Scientist: The target is aldoketomutase from Pseudomonadota, possibly a single domain of it: MSIRIAHANYRIREVQPTVDFWRQLGLEVVGNLQIADGYCLLYLGASGDDQTTIELAYRETPGESYDFSPGAGHIALAVGNLDELVGKLESNGVPVSIAPFNPVPGNSLRVAFVIDPNGMKVELIEGTFPTPRDPLPDMLR

The starting nanobody, numbered sequentially along the chain, is: EVQLVESGGGLVQAGGSLRLSCVASGITDGFEAWAWYRQPPGNERDWVATILFGRIFYADSVKGRFTVSRDNAKNTLYLQMNSLEPEDTATYYCWDAPNQIWGQGTLVTVSS

Colleague: All structures here are computed rather than measured, as is every verdict on whether a mutation strengthens, weakens or maintains binding.

Scientist: The first step is Trp95 to Met, in the binder's CDR3. What happens?

Colleague: It is predicted to be damaging. Trp95 rests against Phe101 in a target loop, and with Met the complex cannot be placed with confidence, so there are no new contacts to read. A flexible chain may be a poor substitute for a broad, rigid ring beside that phenylalanine. The starting design remains the template on which the next mutation is made.

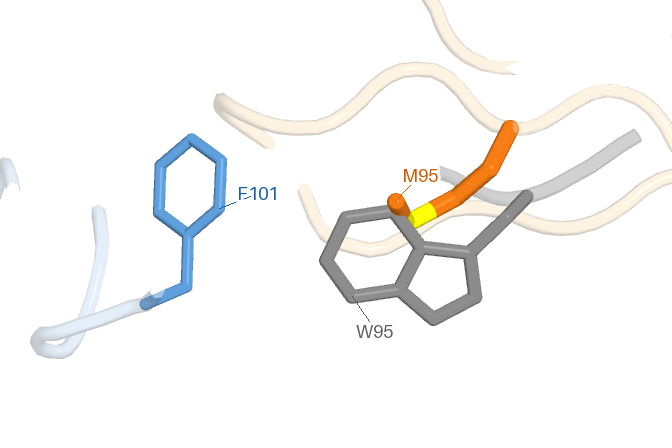
Trp95 to Met beside target Phe101, with the old side chain in gray, the new one in orange and the target's residues in blue. Each close-up shows one of several predicted models, with close polar atoms joined by dashes; some don't hold up in repeat predictions, and the text doesn't count them.

Scientist: What about Gln100 to Val, also in CDR3?

Colleague: That is predicted to be tolerated, with about the same ranking. The glutamine only grazes target Ala99, and valine makes no consistent contact, so there is apparently little to lose. The template keeps Gln100.

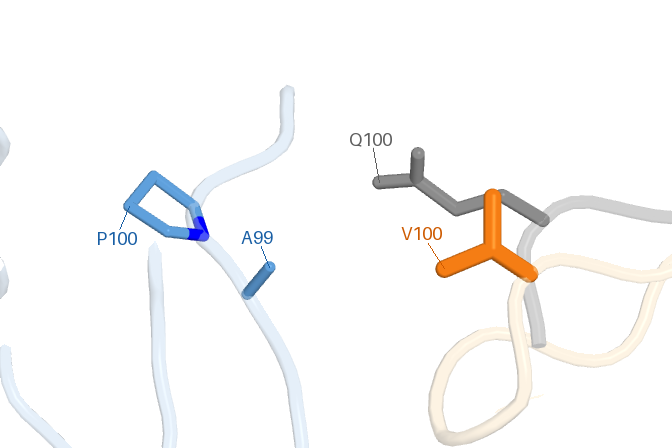
Gln100 to Val, with target Ala99 and Pro100.

Scientist: And Thr50 to Phe, in CDR2?

Colleague: The design ranks worse. Thr50 lies against target Pro103 and hydrogen-bonds to its backbone. Phenylalanine has no hydroxyl and needs much more room, and no reliable pose emerges with it. Lost hydrogen bonding or crowding against the loop could be responsible. Thr50 stays.

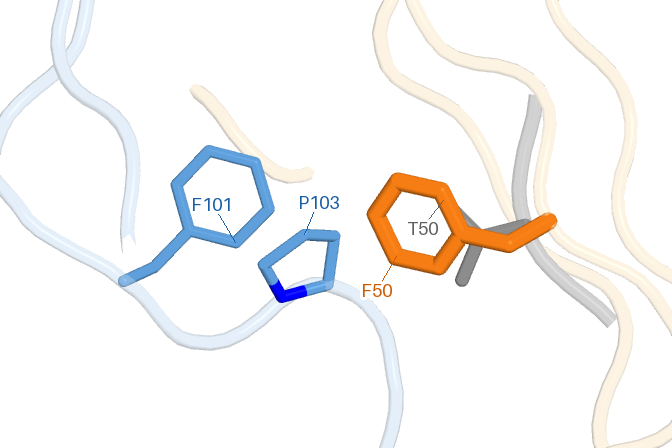
Thr50 to Phe, with target Phe101 and Pro103.

Scientist: How does Phe57 to Trp, further along CDR2, fare?

Colleague: Predicted affinity is higher, and this becomes the template. Phe57 touches target Pro103, Val104, Leu109 and Phe129, whereas the tryptophan holds on to just Pro103 and Val104. Nearby, binder Leu52 trades target Pro103 for Phe113, and binder Phe53 reaches target Lys121. The larger ring may suit this nonpolar loop or shift how CDR2 sits, but the contacts alone do not explain the gain.

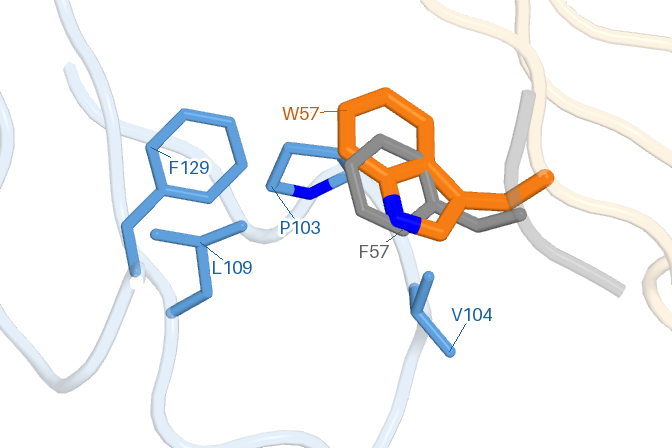
Phe57 to Trp, with target Pro103, Val104, Leu109 and Phe129.

Scientist: Over in CDR1, what does Glu32 to Asp do?

Colleague: It is expected to leave affinity about unchanged. Glu32 forms a salt bridge with Arg11 on a target strand. Aspartate has the same charge but is a carbon shorter, and it makes no lasting contact with the target. I infer that this particular bridge contributes little. Glu32 is retained.

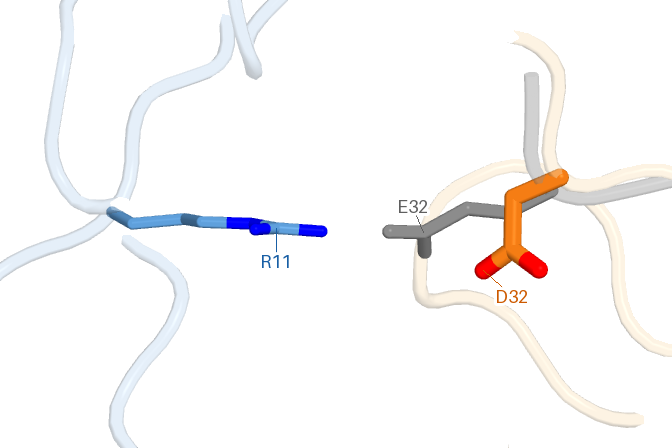
Glu32 to Asp, with target Arg11.

Scientist: The next step is Gly54 to Glu, in CDR2.

Colleague: That mutation is predicted to be advantageous, and it is carried forward. Glycine has no side chain and merely brushes target Ile35, Tyr39 and Leu41. The glutamate forms a salt bridge with target Arg11, makes a backbone hydrogen bond to Tyr39, and lies against Leu41 and Ala57. It seems to fill unused space over the target's strands while bringing a negative charge to a positive one.

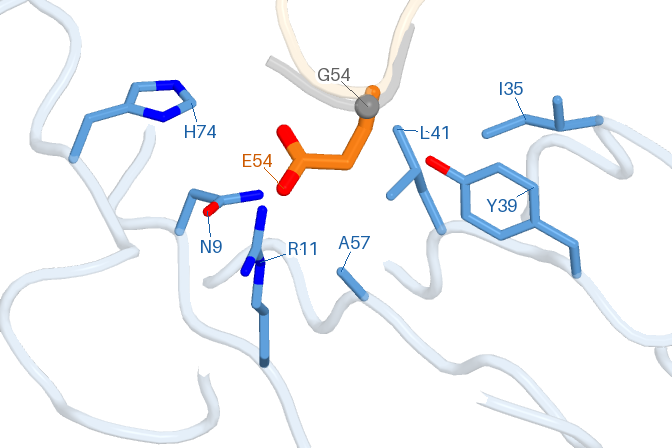
Gly54 to Glu, with target residues including Arg11, Tyr39, Leu41 and Ala57.

Scientist: What about its neighbor, with Phe53 to Leu?

Colleague: This ranks better and gives the new template. At this point Phe53 contacts target Phe113 and Lys121. Leucine keeps both and adds His74, although binder Leu52 loses touch with target Val111. A smaller, branched hydrophobic side chain may settle against these strands more easily than a flat ring.

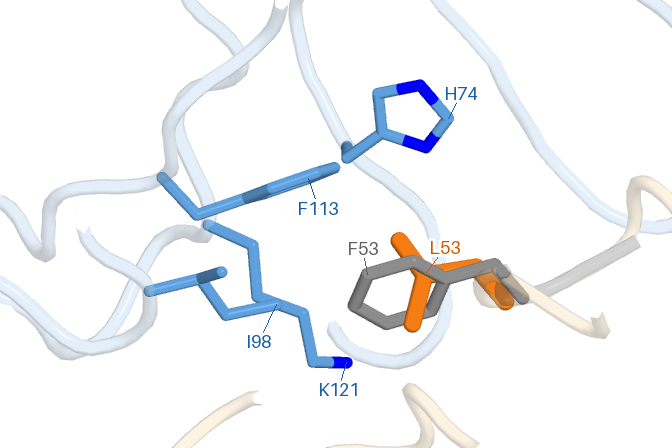
Phe53 to Leu, with target His74, Ile98, Phe113 and Lys121.

Scientist: With those in place, what comes of Trp57 to Phe?

Colleague: The reversal is expected to reduce affinity, so Trp57 stays. In this template the tryptophan covers target Pro103, Val104 and Leu109. Phenylalanine touches all of those plus Phe129, and binder Leu52 regains target Val111. Tryptophan is thus preferred in both backgrounds despite having fewer partners, a reminder that touching more residues need not mean fitting better.

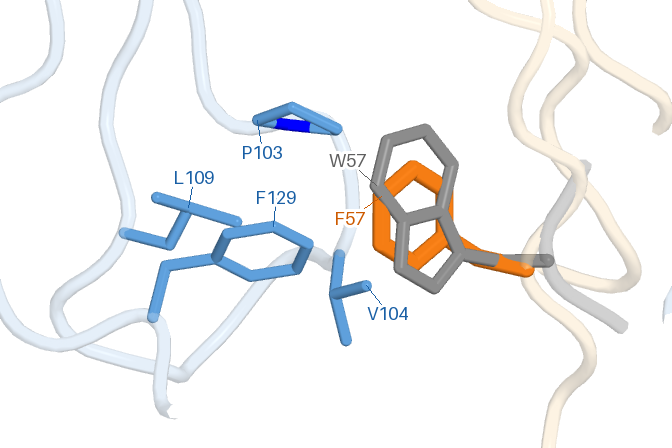
Trp57 to Phe, with target Pro103, Val104, Leu109 and Phe129.

Scientist: Now a step with two mutations, Glu54 to Asp and Gln100 to Arg. What is the result?

Colleague: Together they are expected to enhance affinity, and both enter the template. Asp54 preserves the salt bridge to target Arg11, the backbone hydrogen bond to Tyr39 and the contact with Ala57. It gives up Leu41 and the other hydrogen bond that glutamate makes to Tyr39, but now nestles against Arg11 and hydrogen-bonds to Tyr66.

In CDR3, where the glutamine hardly reaches target Ala99, Arg100 hydrogen-bonds to the backbone of target Ala99 and Pro100. Binder Pro98 also picks up contact with target Ile98.

Scientist: Which mutation is responsible?

Colleague: That cannot be separated. The shorter acid may fit more snugly by Arg11, and arginine's long side chain is well suited to reaching backbone carbonyls, but neither is assessed alone.

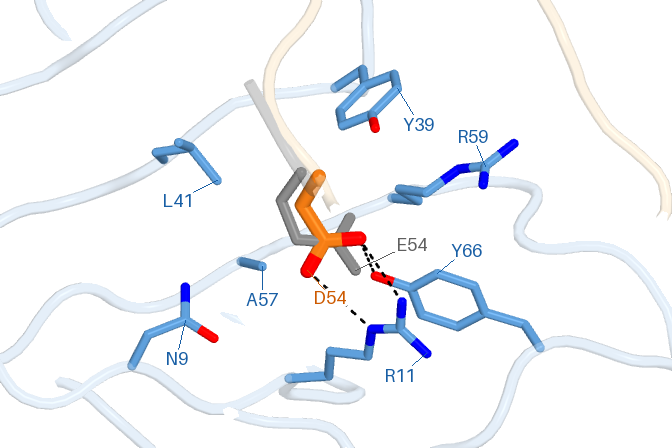
Glu54 to Asp, with target residues including Arg11, Tyr39, Ala57 and Tyr66.

Scientist: What does Pro98 to Arg bring to CDR3?

Colleague: Predicted affinity is much the same. Like the proline, arginine leans on target Ile98, and it adds a hydrogen bond to the backbone of target Ser97. Perhaps losing proline's rigidity offsets that bond. The template keeps Pro98.

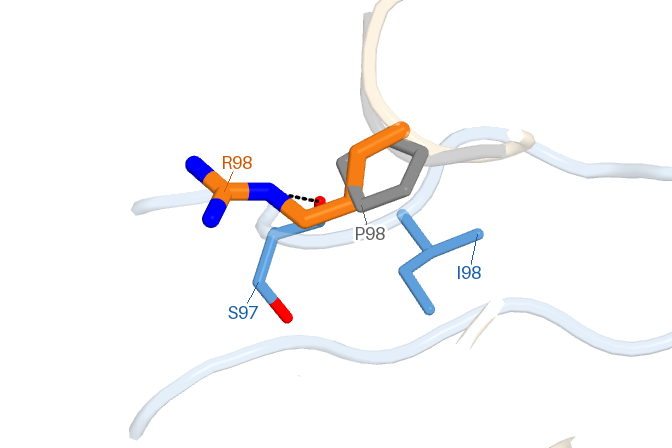
Pro98 to Arg, with target Ser97 and Ile98.

Scientist: Back in CDR2, how about Ile56 to Phe?

Colleague: Predicted affinity is lower, and the mutation is dropped. Both side chains sit against target Ile35 and Tyr39, and binder Asp54 even gains a hydrogen bond to Tyr39. The contacts do not account for the loss, though the ring may be an awkward shape for this spot.

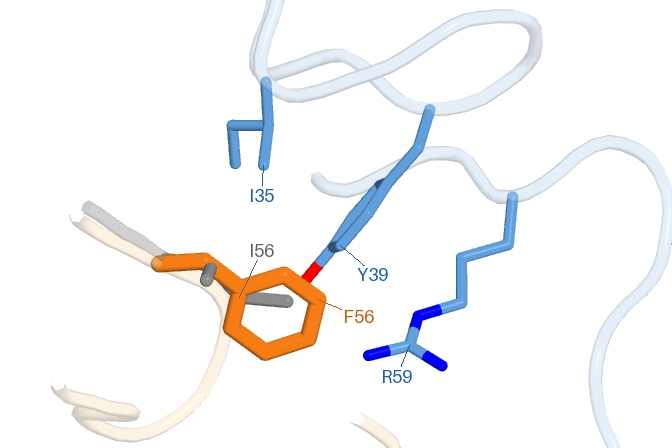
Ile56 to Phe, with target Ile35, Tyr39 and Arg59.

Scientist: And Gly30 to Asp, in CDR1?

Colleague: It is predicted to be tolerated, without a gain. Neither residue engages the target consistently, so the new charge presumably has no partner. Elsewhere, binder Arg100 comes to rest on target Ala99, with no evident benefit. Gly30 remains.

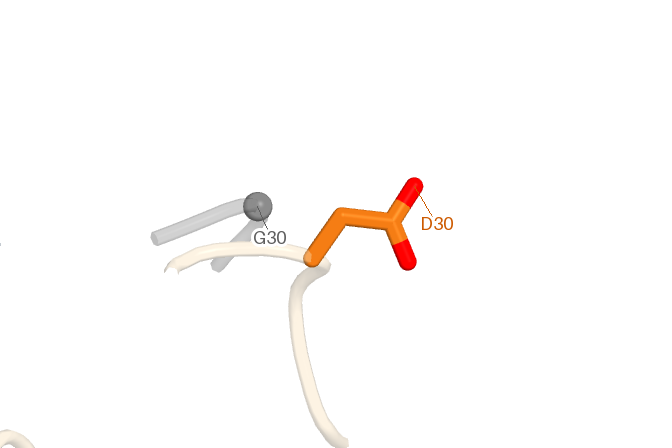
Gly30 to Asp, with no target residue near enough to be drawn.

Scientist: What about Asn99 to Tyr, in the binder's CDR3?

Colleague: The ranking holds about level. Asparagine has no stable contact with the target, and the much larger tyrosine finds none either, although binder Arg100 again settles on target Ala99. This side chain probably lies outside the interface. The template is unchanged.

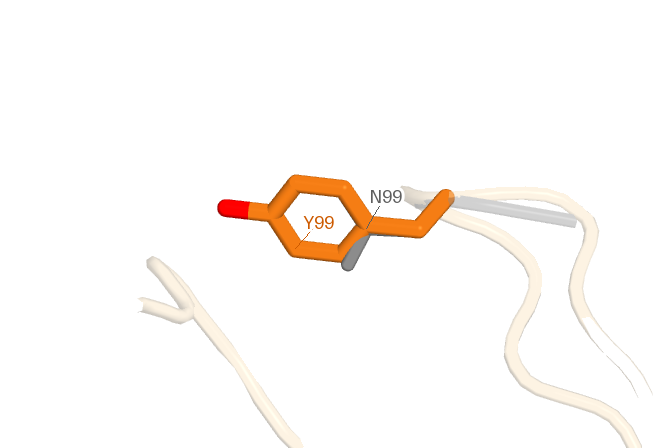
Asn99 to Tyr, with no target residue within drawing range.

Scientist: How does Phe31 to Tyr, in CDR1, come out?

Colleague: It is expected to be roughly neutral. Phe31 lies across target Ser97, Ile98, Phe113, Ile115 and Lys121. Tyrosine, with its added hydroxyl, holds none of these steadily, and binder Pro98 loses target Ile98 as well. The contacts leave it unclear why that costs so little. Phe31 is kept.

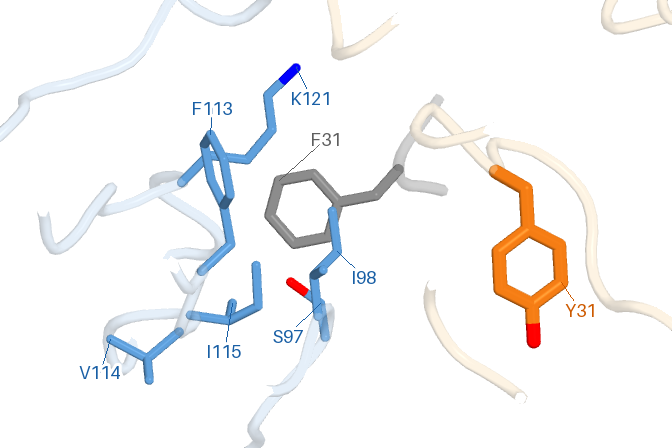
Phe31 to Tyr, with target residues including Ser97, Ile98, Phe113, Ile115 and Lys121.

Scientist: And Phe31 to Leu?

Colleague: That too is predicted to be tolerated. The smaller, nonaromatic side chain has no persistent contact with the patch that phenylalanine covers. Since both replacements let go without a penalty, Phe31 seems less important than its spread of contacts suggests. With nothing gained, it stays in the template.

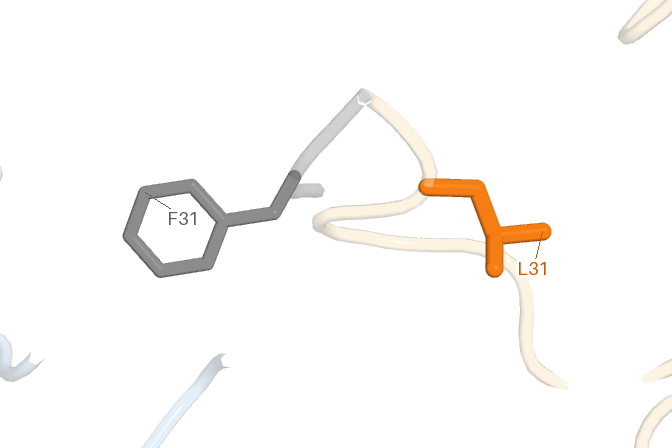
Phe31 to Leu, with the old binder laid onto the new pose and no target residue close enough to be drawn.

Scientist: What happens with Arg55 to Asn, in CDR2?

Colleague: Predicted affinity hardly moves. Arg55 forms a salt bridge with target Glu123 in the starting design, but in this template it simply lies along target Leu33 and Leu41. The shorter, neutral asparagine retains Leu41, which suggests that neither the charge nor the extra reach matters much now. Arg55 is left in place.

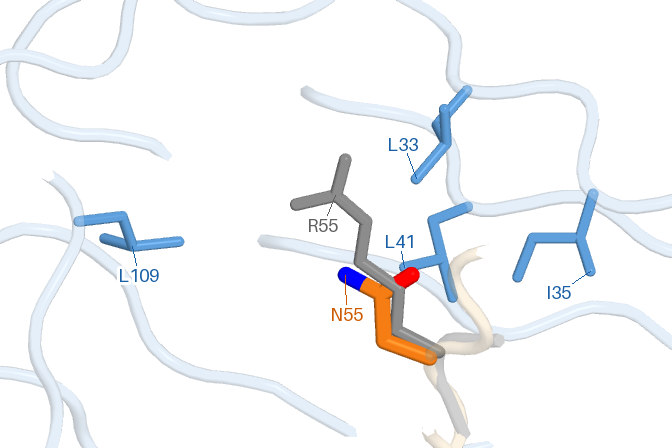
Arg55 to Asn, with target Leu33, Ile35, Leu41 and Leu109.

Scientist: And Asp54 to Thr?

Colleague: The design ranks far worse, so Asp54 stays. Threonine keeps only the backbone hydrogen bond to target Tyr39. Gone are the salt bridge and packing with Arg11, the contact with Ala57 and the hydrogen bond to Tyr66, and binder Ile56 slips off Tyr39. Since glutamate also outranks glycine here, the likely lesson is that this site wants a carboxylate facing Arg11.

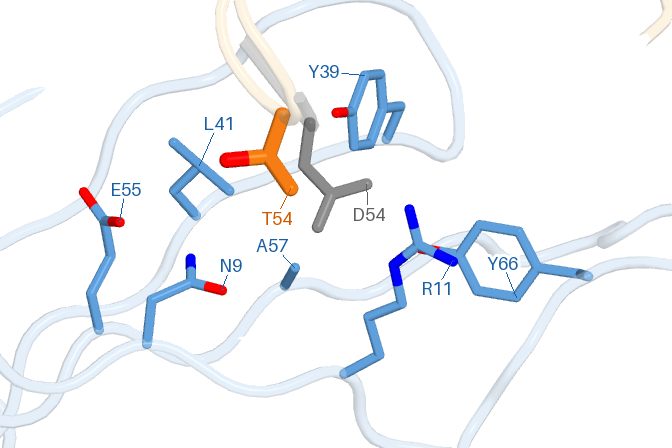
Asp54 to Thr, with target residues including Arg11, Tyr39, Ala57 and Tyr66.

Scientist: Which design is best overall?

Colleague: The one that combines Phe53 to Leu, Gly54 to Asp, Phe57 to Trp and Gln100 to Arg. It ranks far better than the start, and its interface is predicted with confidence.

Its sequence is: EVQLVESGGGLVQAGGSLRLSCVASGITDGFEAWAWYRQPPGNERDWVATILLDRIWYADSVKGRFTVSRDNAKNTLYLQMNSLEPEDTATYYCWDAPNRIWGQGTLVTVSS

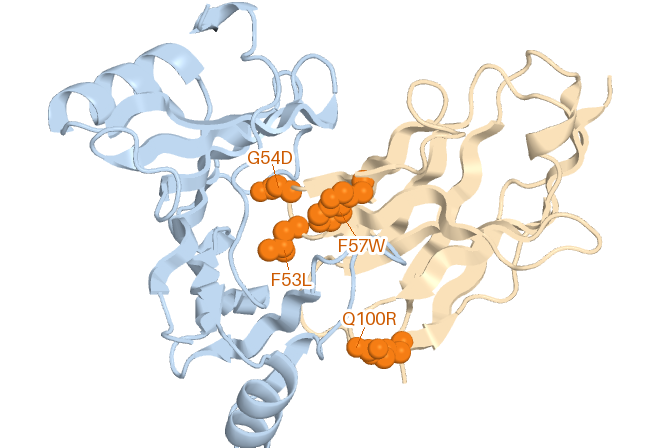
The whole final complex, with the target in pale blue, the binder in pale orange and the side chains that differ from the start as orange spheres.

Scientist: So what does this target want from a binder?

Colleague: The predictions mainly favor a well-fitted CDR2. That means an acid at position 54 facing target Arg11, leucine at 53 against target His74 and Phe113, and isoleucine at 56 on target Ile35 and Tyr39. Along the target loop from Phe101 to Pro105, they favor tryptophan at binder positions 57 and 95 and the small, hydrogen-bonding Thr50, with framework Tyr37 and Trp47 also in contact. Binder Arg100 reaches that loop's backbone, though its benefit is seen only together with Asp54.

Binder positions 30, 31, 32, 55, 98 and 99 accept the replacements tried without improving. Framework Arg70 sits near the like-charged target Arg11, a possible weakness that no step examines. The predictions argue against phenylalanine at 50, 53, 56 or 57, against methionine at 95, and most strongly against trading the acid at 54 for a neutral residue such as threonine.